Shaping a nanobody against a nucleotidyltransferase domain

The target was a polymerase beta nucleotidyltransferase domain-containing protein from Campylobacterota, possibly a single domain of it. Its site was a mostly helical patch.

Target sequence: MINKNIIIQELKNIKPLYEKEGIILVGLFGSYAQDKQHQFSDIDIAYKMDYKKFSQKYKDGFSKLLRIDAIKNELTDRFKTRVDLVPDENKKLFDRLLYV

Starting nanobody: QWQLVESGGGLVQAGGSLRLSCTASGRTSSFAGTGWYRQTAGNEREWVAFILSSGSIGYADSVKGRFTISRDNAKNTVYLQMNSLKPEDTAVYYCARVKYIPPSPSFDFYWGQGTPVTVSS

In silico complex, binder last:
Amino acid sequence: MINKNIIIQELKNIKPLYEKEGIILVGLFGSYAQDKQHQFSDIDIAYKMDYKKFSQKYKDGFSKLLRIDAIKNELTDRFKTRVDLVPDENKKLFDRLLYV
Amino acid sequence: QWQLVESGGGLVQAGGSLRLSCTASGRTSSFAGTGWYRQTAGNEREWVAFILSSGSIGYADSVKGRFTISRDNAKNTVYLQMNSLKPEDTAVYYCARVKYIPPSPSFDFYWGQGTPVTVSS
């Protein structure tokens, strides 16, 4: 079964691809990051948006929403496990974030 | 083949509330989401809110905190609860569905007929 080490390595491998469009994968959090995952656990990934770069292709809030959802689906397909993408809003963040 | 029917619009005073409904009929598979745009005369349609089939929700900045989108899958209905309405919310509100085929930047929109909302000061 997939674990945090495999997830982190794969995120590091693909990170540059998403950065080209302005989506910066920050890290893994949640049950997978804490080795507490079960069969229905989501893979929880924090991301940041480079607003200017991302806006070059996705001009309005709706097109951004759709692209973020599409990235979530691409990652879900890659890991064969549901992925949740969460904005890395400042502060009070995630308990035990594993950086990529 | 598929139709979107909006309802719930009307006249309301500033500070008031309205709840819009969008009910889909016919075949509804293969869409990425359902939500709302609005339009004033002479202007382009403005995004308001969407709920995607994945459950992801987004709002335009101008309505965050005042509007809430939700969905009842059993009724094939998406709701927009509009609170603390302002005169600048006056528009024709359109339910929309979207098809999106990643990684394409293009989106295909499918629209309802629109329901007018007037917010008087």
């Amino acid at each position: 079964m997939i674990n945090k080490n495999i997830i982190i390595q794969e995120l590091k491998n693909i990170k540059p691809l998403y950065e080209k469009e302005g989506i910066i994968l920050v890290g893994l959090f949640g049950s997978y990051a804490q080795d507490k995952q079960h069969q229905f656990s989501d893979i929880d990934i924090a991301y940041k948006m480079d607003y200017k770069k991302f806006s070059q292709k996705y001009k309005d809030g709706f097109s951004k929403l759709l692209r973020i959802d599409a990235i979530k689906n691409e990652l879900t397909d890659r890991f064969k496990t549901r992925v949740d993408l969460v904005p890395d809003e400042n502060k009070k963040l995630f308990d035990r974030l594993l950086y990529v | 083949q598929w139709q979107l029917v909006e309802s719930g619009g009307g006249l309301v005073q500033a500070g008031g509330s309205l709840r819009l409904s969008c009910t889909a009929s016919g075949r509804t598979s293969s869409f990425a989401g359902t939500g709302w745009y609005r339009q004033t005369a002479g202007n382009e349609r403005e995004w308001v809110a969407f709920i995607l089939s994945s459950g992801s929700i987004g709002y335009a900045d101008s309505v965050k905190g005042r509007f809430t989108i939700s969905r009842d899958n059993a009724k094939n209905t998406v709701y927009l609860q509009m609170n603390s309405l302002k005169p600048e919310d006056t528009a024709v509100y359109y339910c929309a569905r979207v098809k999106y085929i990643p990684p394409s930047p293009s989106f295909d929109f499918y629209w309802g007929q629109g329901t007018p909302v007037t917010v008087s000061s």

Numbering ran sequentially along each chain, without an antibody scheme. All complexes were modeled, and all binding outcomes were predictions drawn from them, not measurements.

At the start, binder Trp47 (framework), Phe50 (CDR2), Val98 and Phe109 (CDR3) gathered around target Phe62. Binder Leu52 lay against target Leu65, Leu66 and Asp69, and binder Phe107 against that same Leu66. Each candidate made several substitutions in the reference, meaning the best nanobody so far.

The first candidate changed serines 54 and 56 to aspartate in CDR2, and phenylalanine 107 to methionine and phenylalanine 109 to asparagine in CDR3. It ranked worse, and the starting design remained the reference. Both serines had hydrogen-bonded to target Asp69, and Ser56 also to target Lys72. No reliable pose emerged, but charge repulsion from Asp69 and lost aromatic packing on target Phe62 were plausible costs.

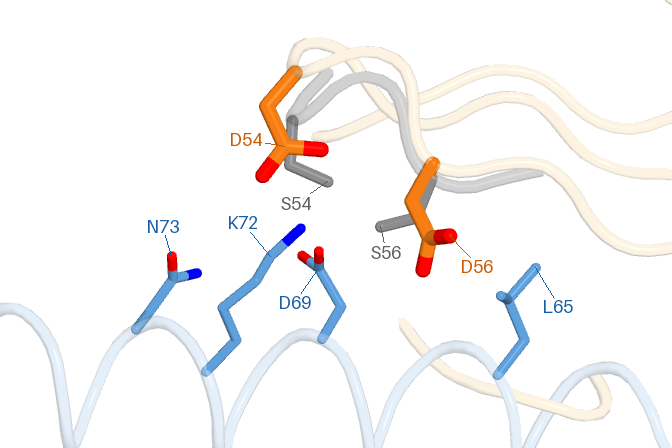
Serines 54 and 56 to aspartate, laid onto the earlier pose, with old side chains gray, new ones orange, and target Leu65, Asp69, Lys72 and Asn73 blue. Each close-up shows one of several predicted models, with close polar atoms joined by dashes; the text counts only contacts that most of the models share.

The next combined phenylalanine 50 to valine, valine 98 to alanine and proline 105 to alanine. It ranked far better and became the reference. The smaller residues at 50 and 98 still met target Phe62, but the pose shifted: framework Tyr37 and Trp47 now packed against target Asp60, with Tyr37 also hydrogen-bonding to it. Position 105 in CDR3 made no lasting contact before or after. Removing bulk may have let the target ring settle closer to the framework.

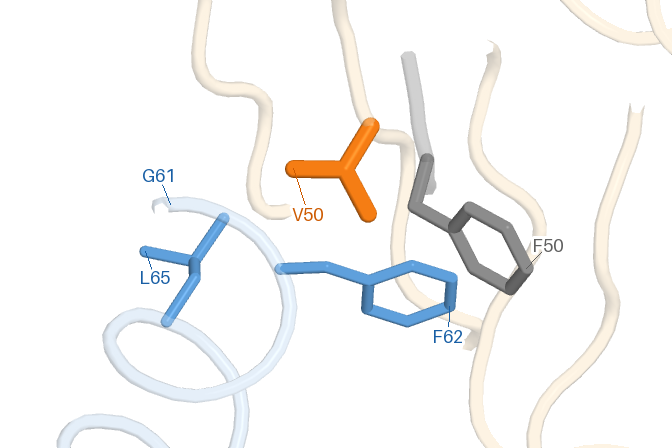
Phenylalanine 50 to valine, with target Gly61, Phe62 and Leu65.

Serine 29 to proline, leucine 52 to methionine, serine 56 to isoleucine and phenylalanine 109 to tyrosine followed. The calculation favored them, and all were carried forward. Met52 kept target Phe62, Leu65 and Leu66, Ile56 kept Leu65, and Tyr109 kept Phe62 and Leu66, while position 29 in CDR1 stayed unengaged. Binder positions 52, 54 and 56 let go of target Asp69, whereas Tyr100 gained target Asn73 and Phe107 gained target Ala70. Nonpolar packing apparently made up for the lost hydrogen bonds.

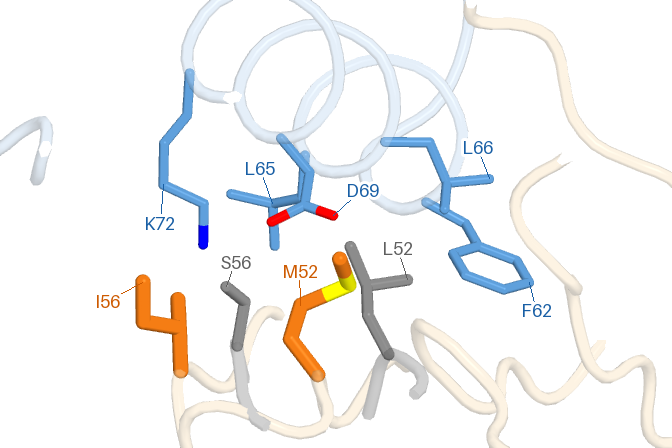
Leucine 52 to methionine and serine 56 to isoleucine, with target Phe62, Leu65, Leu66 and Asp69.

With glycine 33 to leucine, isoleucine 56 to methionine and tyrosine 109 to phenylalanine, the design ranked far worse and was dropped. It could not be placed with confidence. Ile56 and Tyr109 had covered the target's nonpolar patch, and their replacements were conservative. Suspicion therefore fell on Gly33 in CDR1, which had grazed target Phe62 and perhaps had no room for a large side chain.

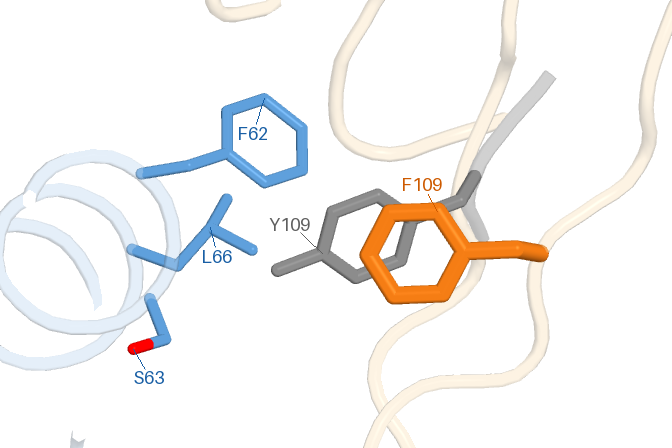
Tyrosine 109 to phenylalanine, with target Phe62, Ser63 and Leu66.

Threonine 28 to isoleucine, proline 103 to serine and phenylalanine 107 to leucine together ranked better, giving a new reference. Positions 28 and 103 had no stable target partner in either form. Phe107 had rested on target Leu66 and Ala70, whereas Leu107 lay among target Tyr58, Ser63 and Leu66. Binder Tyr100 traded target Asn73 for Arg67, Trp47 gained target Phe62, and Met52 gained target Asp69, although Tyr109 lost target Leu66. The smaller leucine probably let CDR3 seat differently.

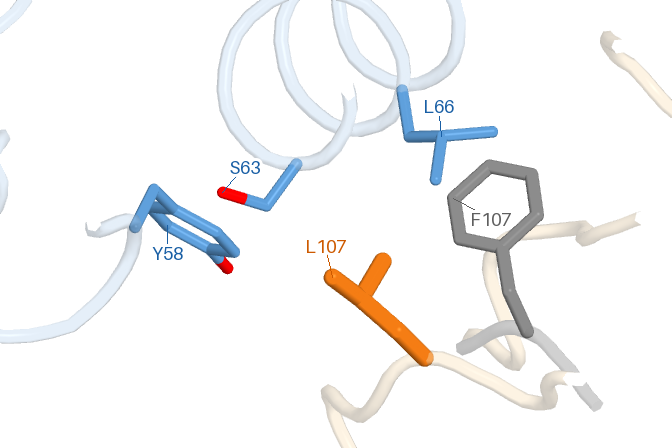
Phenylalanine 107 to leucine, the old binder laid onto the new pose, with target Tyr58, Ser63 and Leu66.

Next came threonine 34 to asparagine, tyrosine 100 to asparagine and tyrosine 109 to arginine. The calculation strongly disfavored the set, so the reference stood. Tyr100 had hydrogen-bonded to target Arg67 and packed against it and Ala70; asparagine, presumably too short, held neither. Position 34 still brushed target Phe62 and Arg109 still lay against it, but binder Trp47 lost it. A hydrogen bond from the binder's Ala105 backbone to target Lys57 also disappeared.

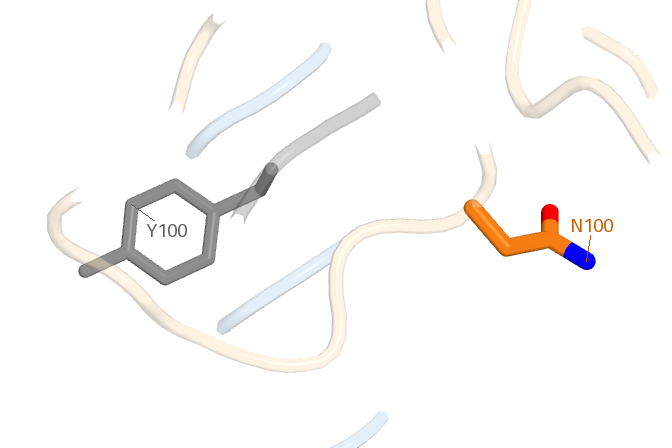
Tyrosine 100 to asparagine, the old binder laid onto the new pose, with no target residue near enough to draw.

A candidate carrying glycine 33 to glutamate, glycine 35 to threonine, alanine 105 to methionine and tyrosine 109 to threonine ranked far worse and was set aside. Its pose was uncertain. Both CDR1 glycines had bordered target Phe62, and Tyr109 had packed against it, so the substitutions may have crowded a nonpolar ring with polar groups while removing an aromatic partner.

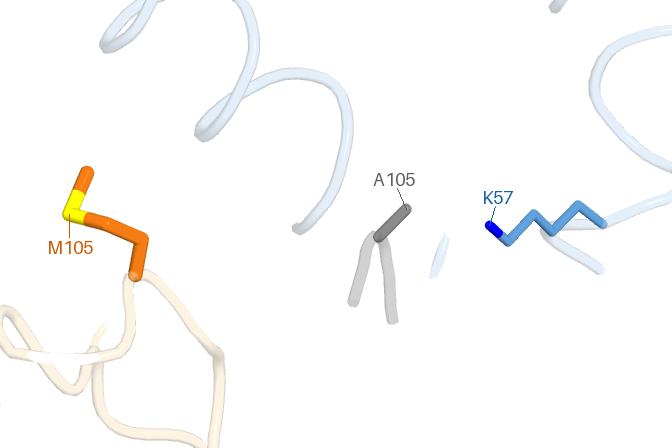
Alanine 105 to methionine, laid onto the earlier pose, with target Lys57.

Methionine 52 to leucine, alanine 105 to proline, leucine 107 to phenylalanine and tyrosine 109 to phenylalanine restored four starting residues. The result ranked far worse and was not kept. Leu52 retained methionine's partners, and binder Ser54 and Ile56 even picked up target Asp69. The losses lay in CDR3: proline, which lacks a backbone NH, gave up the bond to target Lys57, Phe107 missed target Tyr58 and Ser63, and Tyr100 stopped packing against target Arg67 and Ala70.

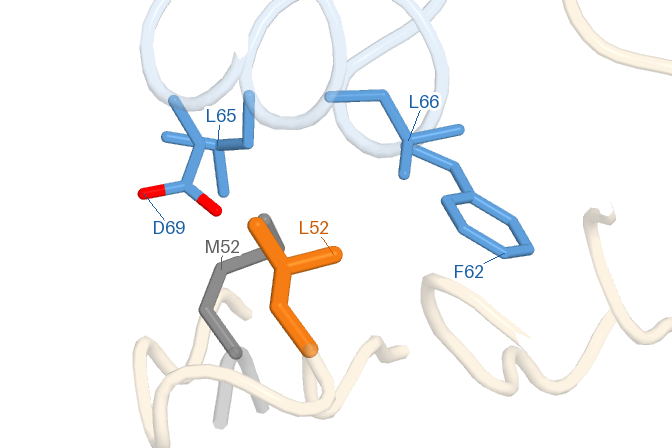
Methionine 52 to leucine, with target Phe62, Leu65, Leu66 and Asp69.

Valine 50 to phenylalanine, methionine 52 to leucine and alanine 98 to valine were strongly disfavored, leaving the reference unchanged. All three positions had touched target Phe62, and the candidate found no dependable pose. Restored bulk at 50 and 98 likely took up space that the ring had occupied.

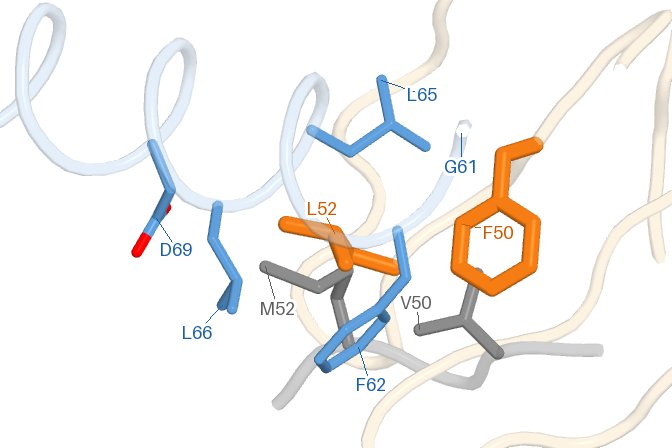
Methionine 52 to leucine and valine 50 to phenylalanine, with target Gly61, Phe62, Leu65 and Leu66.

Changing glycine 33 to asparagine, glycine 35 to arginine and alanine 105 to glycine gave a design that ranked far worse and was discarded. Without a trustworthy pose, the cause could only be inferred. Polar bulk beside target Phe62 was one possibility, and a more flexible loop opposite target Lys57 another.

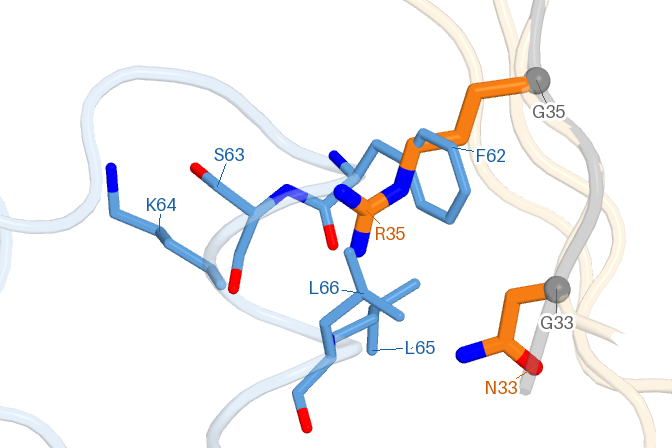
Glycine 35 to arginine and glycine 33 to asparagine, laid onto the earlier pose, with target Phe62 through Leu66.

Alanine 105 to proline, leucine 107 to phenylalanine and tyrosine 109 to phenylalanine ranked worse, and the reference held. Pro105 lost target Lys57, Phe107 exchanged target Tyr58 and Ser63 for Arg67 and Ala70, and Phe109 added target Leu66. Binder Tyr100 no longer packed against target Arg67. These substitutions had fared far worse when leucine 52 accompanied them, suggesting that methionine helped, at least in this background.

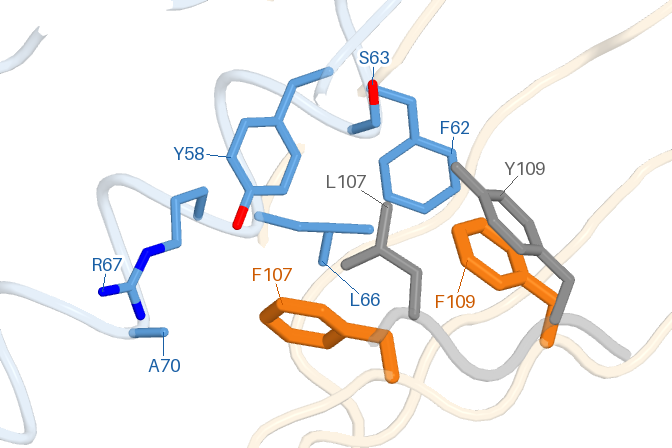
Leucine 107 and tyrosine 109 to phenylalanine, with target Tyr58, Phe62, Ser63, Leu66, Arg67 and Ala70.

Another candidate joined threonine 34 to isoleucine, glycine 35 to leucine, leucine 107 to isoleucine and tyrosine 109 to aspartate. Heavily disfavored, it went no further. No convincing complex was obtained. Positions 34 and 35 had only skirted target Phe62, so even nonpolar bulk may have been excessive, and aspartate was a poor chemical match for the ring that Tyr109 had covered.

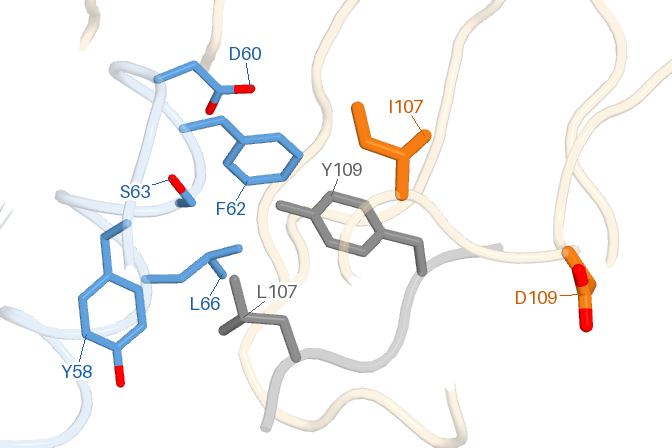
Leucine 107 to isoleucine and tyrosine 109 to aspartate, laid onto the earlier pose, with target Tyr58, Asp60, Phe62, Ser63 and Leu66.

Alanine 32 to asparagine, methionine 52 to tryptophan and alanine 98 to glutamate ranked far worse and were rejected. The pose was unresolved. Ala32 in CDR1 had lightly touched target Leu66 and Asp69, while Met52 and Ala98 had both packed against target Phe62 and Leu66. A rigid indole and a buried charge probably suited that surface badly.

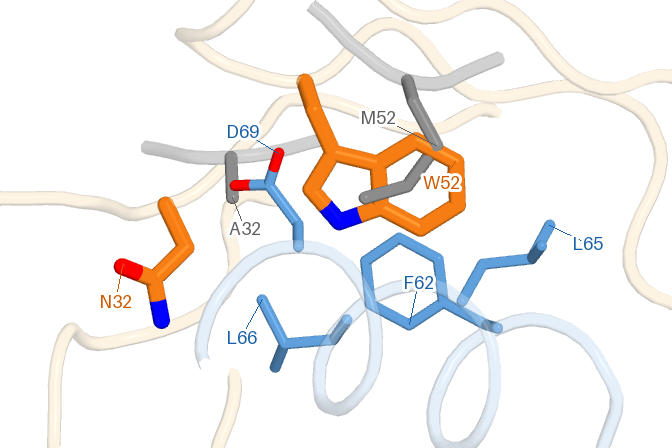
Methionine 52 to tryptophan and alanine 32 to asparagine, with target Phe62, Leu65, Leu66 and Asp69.

Valine 50 to phenylalanine and methionine 52 to leucine were then combined with leucine 107 to phenylalanine. This ranked far worse than the reference, which stayed. Phe50 spread across target Gly61, Phe62 and Leu65, and Leu52 kept methionine's partners. However, binder Ile56 lost target Leu65, position 107 left target Tyr58 and Ser63, and the bond to target Lys57 vanished. Broader contact at one position seemed to cost fit elsewhere.

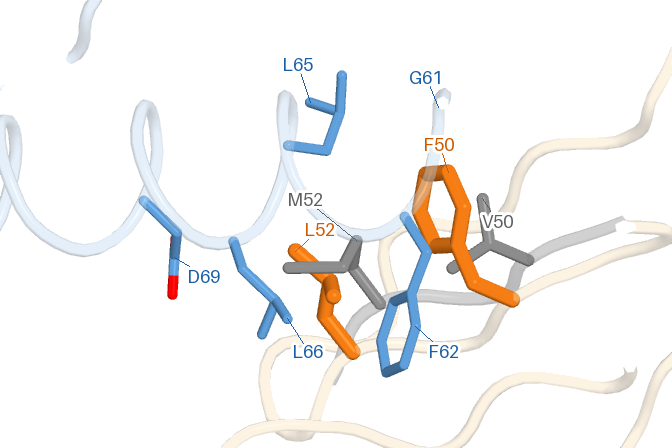
Methionine 52 to leucine and valine 50 to phenylalanine, with target Gly61, Phe62, Leu65, Leu66 and Asp69.

Glycine 33 to methionine, methionine 52 to tyrosine and alanine 98 to tryptophan were strongly disfavored and not retained. Each enlarged a residue next to target Phe62. The model settled on no clear arrangement, consistent with overfilling the space around that ring.

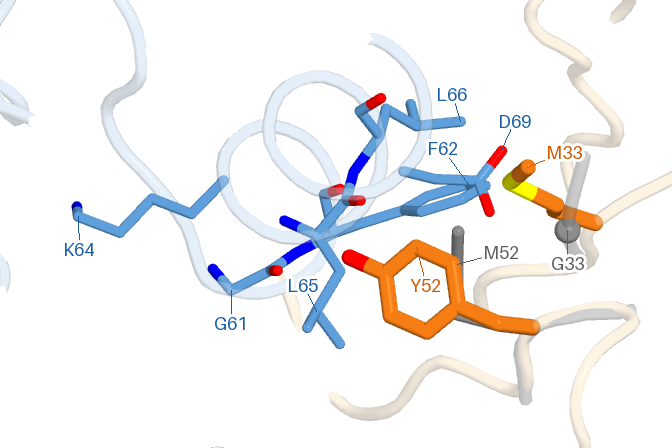
Methionine 52 to tyrosine and glycine 33 to methionine, laid onto the earlier pose, with target Phe62, Leu65, Leu66 and Asp69.

With alanine 32 to proline, alanine 96 to arginine and tyrosine 100 to phenylalanine, the candidate ranked far worse, and the reference remained. Pro32 stayed marginal, while Arg96 in CDR3 pressed on target Phe62, which alanine had only grazed. Phe100 packed against target Tyr58, Arg67 and Ala70 but, lacking the hydroxyl, made no hydrogen bond to Arg67. Binder Met52 lost target Phe62, Ala98 lost target Leu66, and Ala105 lost target Lys57, perhaps because arginine intruded on the core.

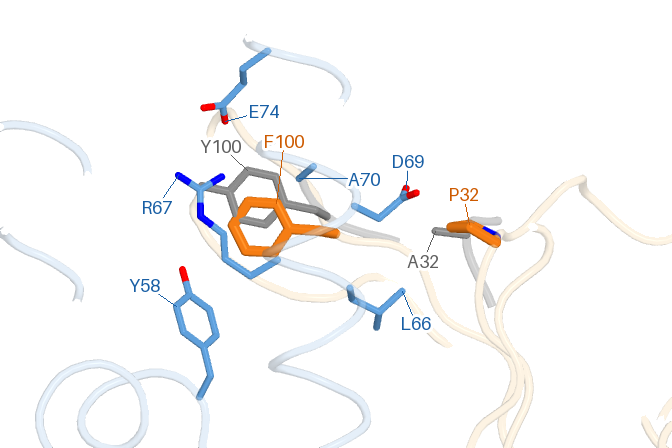
Tyrosine 100 to phenylalanine and alanine 32 to proline, with target Tyr58, Leu66, Arg67, Asp69 and Ala70.

Glycine 33 to alanine, leucine 107 to tyrosine and tyrosine 109 to asparagine followed. They were sharply disfavored and left behind. Ala33 packed against target Phe62, while Asn109 scarcely reached it. Tyr107 hydrogen-bonded to target Asp69 and the backbone of Leu66 and Ala70, but abandoned Tyr58 and Ser63. Binder Met52 lost target Phe62, and the bond to target Lys57 broke. The new hydrogen bonds apparently could not repay these losses.

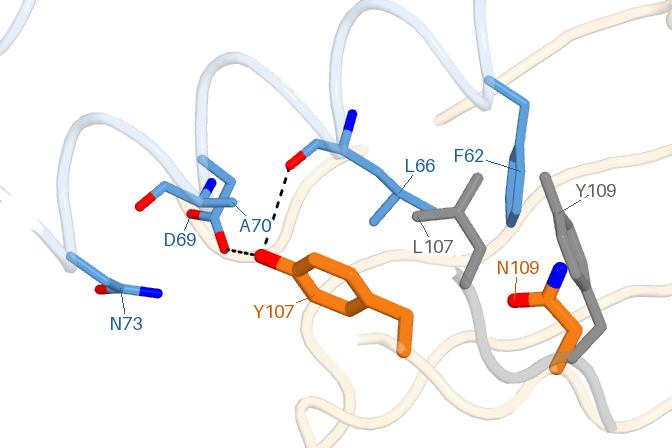
Leucine 107 to tyrosine and tyrosine 109 to asparagine, the old binder laid onto the new pose, with target Phe62, Leu66, Asp69 and Ala70.

A set of glycine 33 to phenylalanine, alanine 98 to phenylalanine, lysine 99 to isoleucine and tyrosine 109 to alanine ranked far worse and was not adopted. It yielded no credible pose. Lys99 had been peripheral to target Leu66, so the likelier problems were two new rings crowding target Phe62 and the removal of Tyr109's packing.

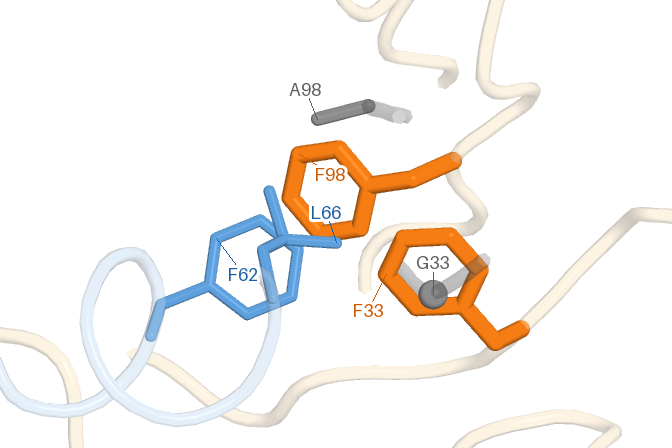
Glycine 33 and alanine 98 to phenylalanine, with target Phe62 and Leu66.

Isoleucine 28 to threonine, proline 29 to serine, methionine 52 to leucine and leucine 107 to phenylalanine ranked far worse, so the reference was kept. Positions 28 and 29 remained unengaged, and contacts could not explain any effect they had. Leu52 kept the same partners, and binder Ser54 regained its bond to target Asp69. Yet Phe107 held only target Leu66, Tyr100 lost its packing on target Arg67 and Ala70, and Ala105 released target Lys57, again suggesting poorer seating of CDR3.

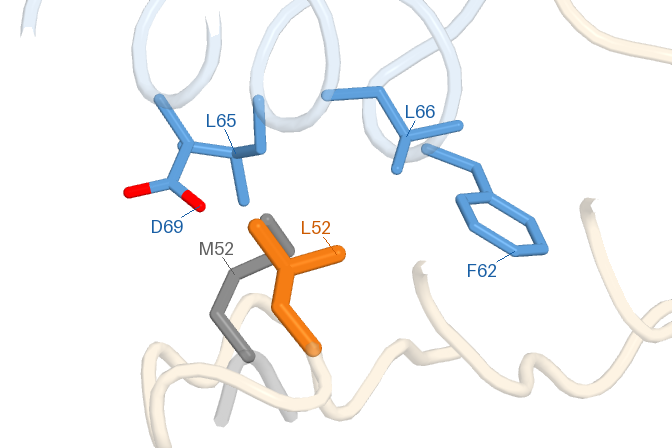
Methionine 52 to leucine, with target Phe62, Leu65, Leu66 and Asp69.

The best design overall was the fifth candidate, which ranked far better than the start and had a confidently predicted interface. It had acquired Ile28, Pro29, Val50, Met52, Ile56, Ala98, Ser103, Ala105, Leu107 and Tyr109.

Final sequence: QWQLVESGGGLVQAGGSLRLSCTASGRIPSFAGTGWYRQTAGNEREWVAVIMSSGIIGYADSVKGRFTISRDNAKNTVYLQMNSLKPEDTAVYYCARAKYIPSSASLDYYWGQGTPVTVSS

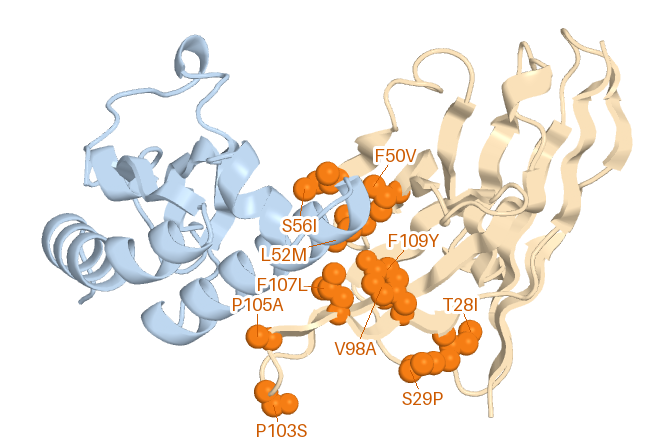
The whole final complex, with the target pale blue, the binder pale orange, and side chains that differ from the start as orange spheres.

Because substitutions came in groups, preferences at single positions remained inferences. The predictions favored a roomy, nonpolar pocket for target Phe62, with small binder residues at Val50 and Ala98, glycines at 33 and 35, and aromatic walls from Tyr37, Trp47 and Tyr109. Beside it they favored flexible Met52 and aliphatic Ile56 over the target's leucines, and Leu107 against target Tyr58, Ser63 and Leu66. The favored hydrogen bonds joined binder Tyr37 to target Asp60, Tyr100 to target Arg67, and the Ala105 backbone to target Lys57, while those to target Asp69 appeared dispensable. The calculation disfavored combinations that added bulk or charge around target Phe62, put rings at binder positions 52 or 107, or took them away from 100 or 109.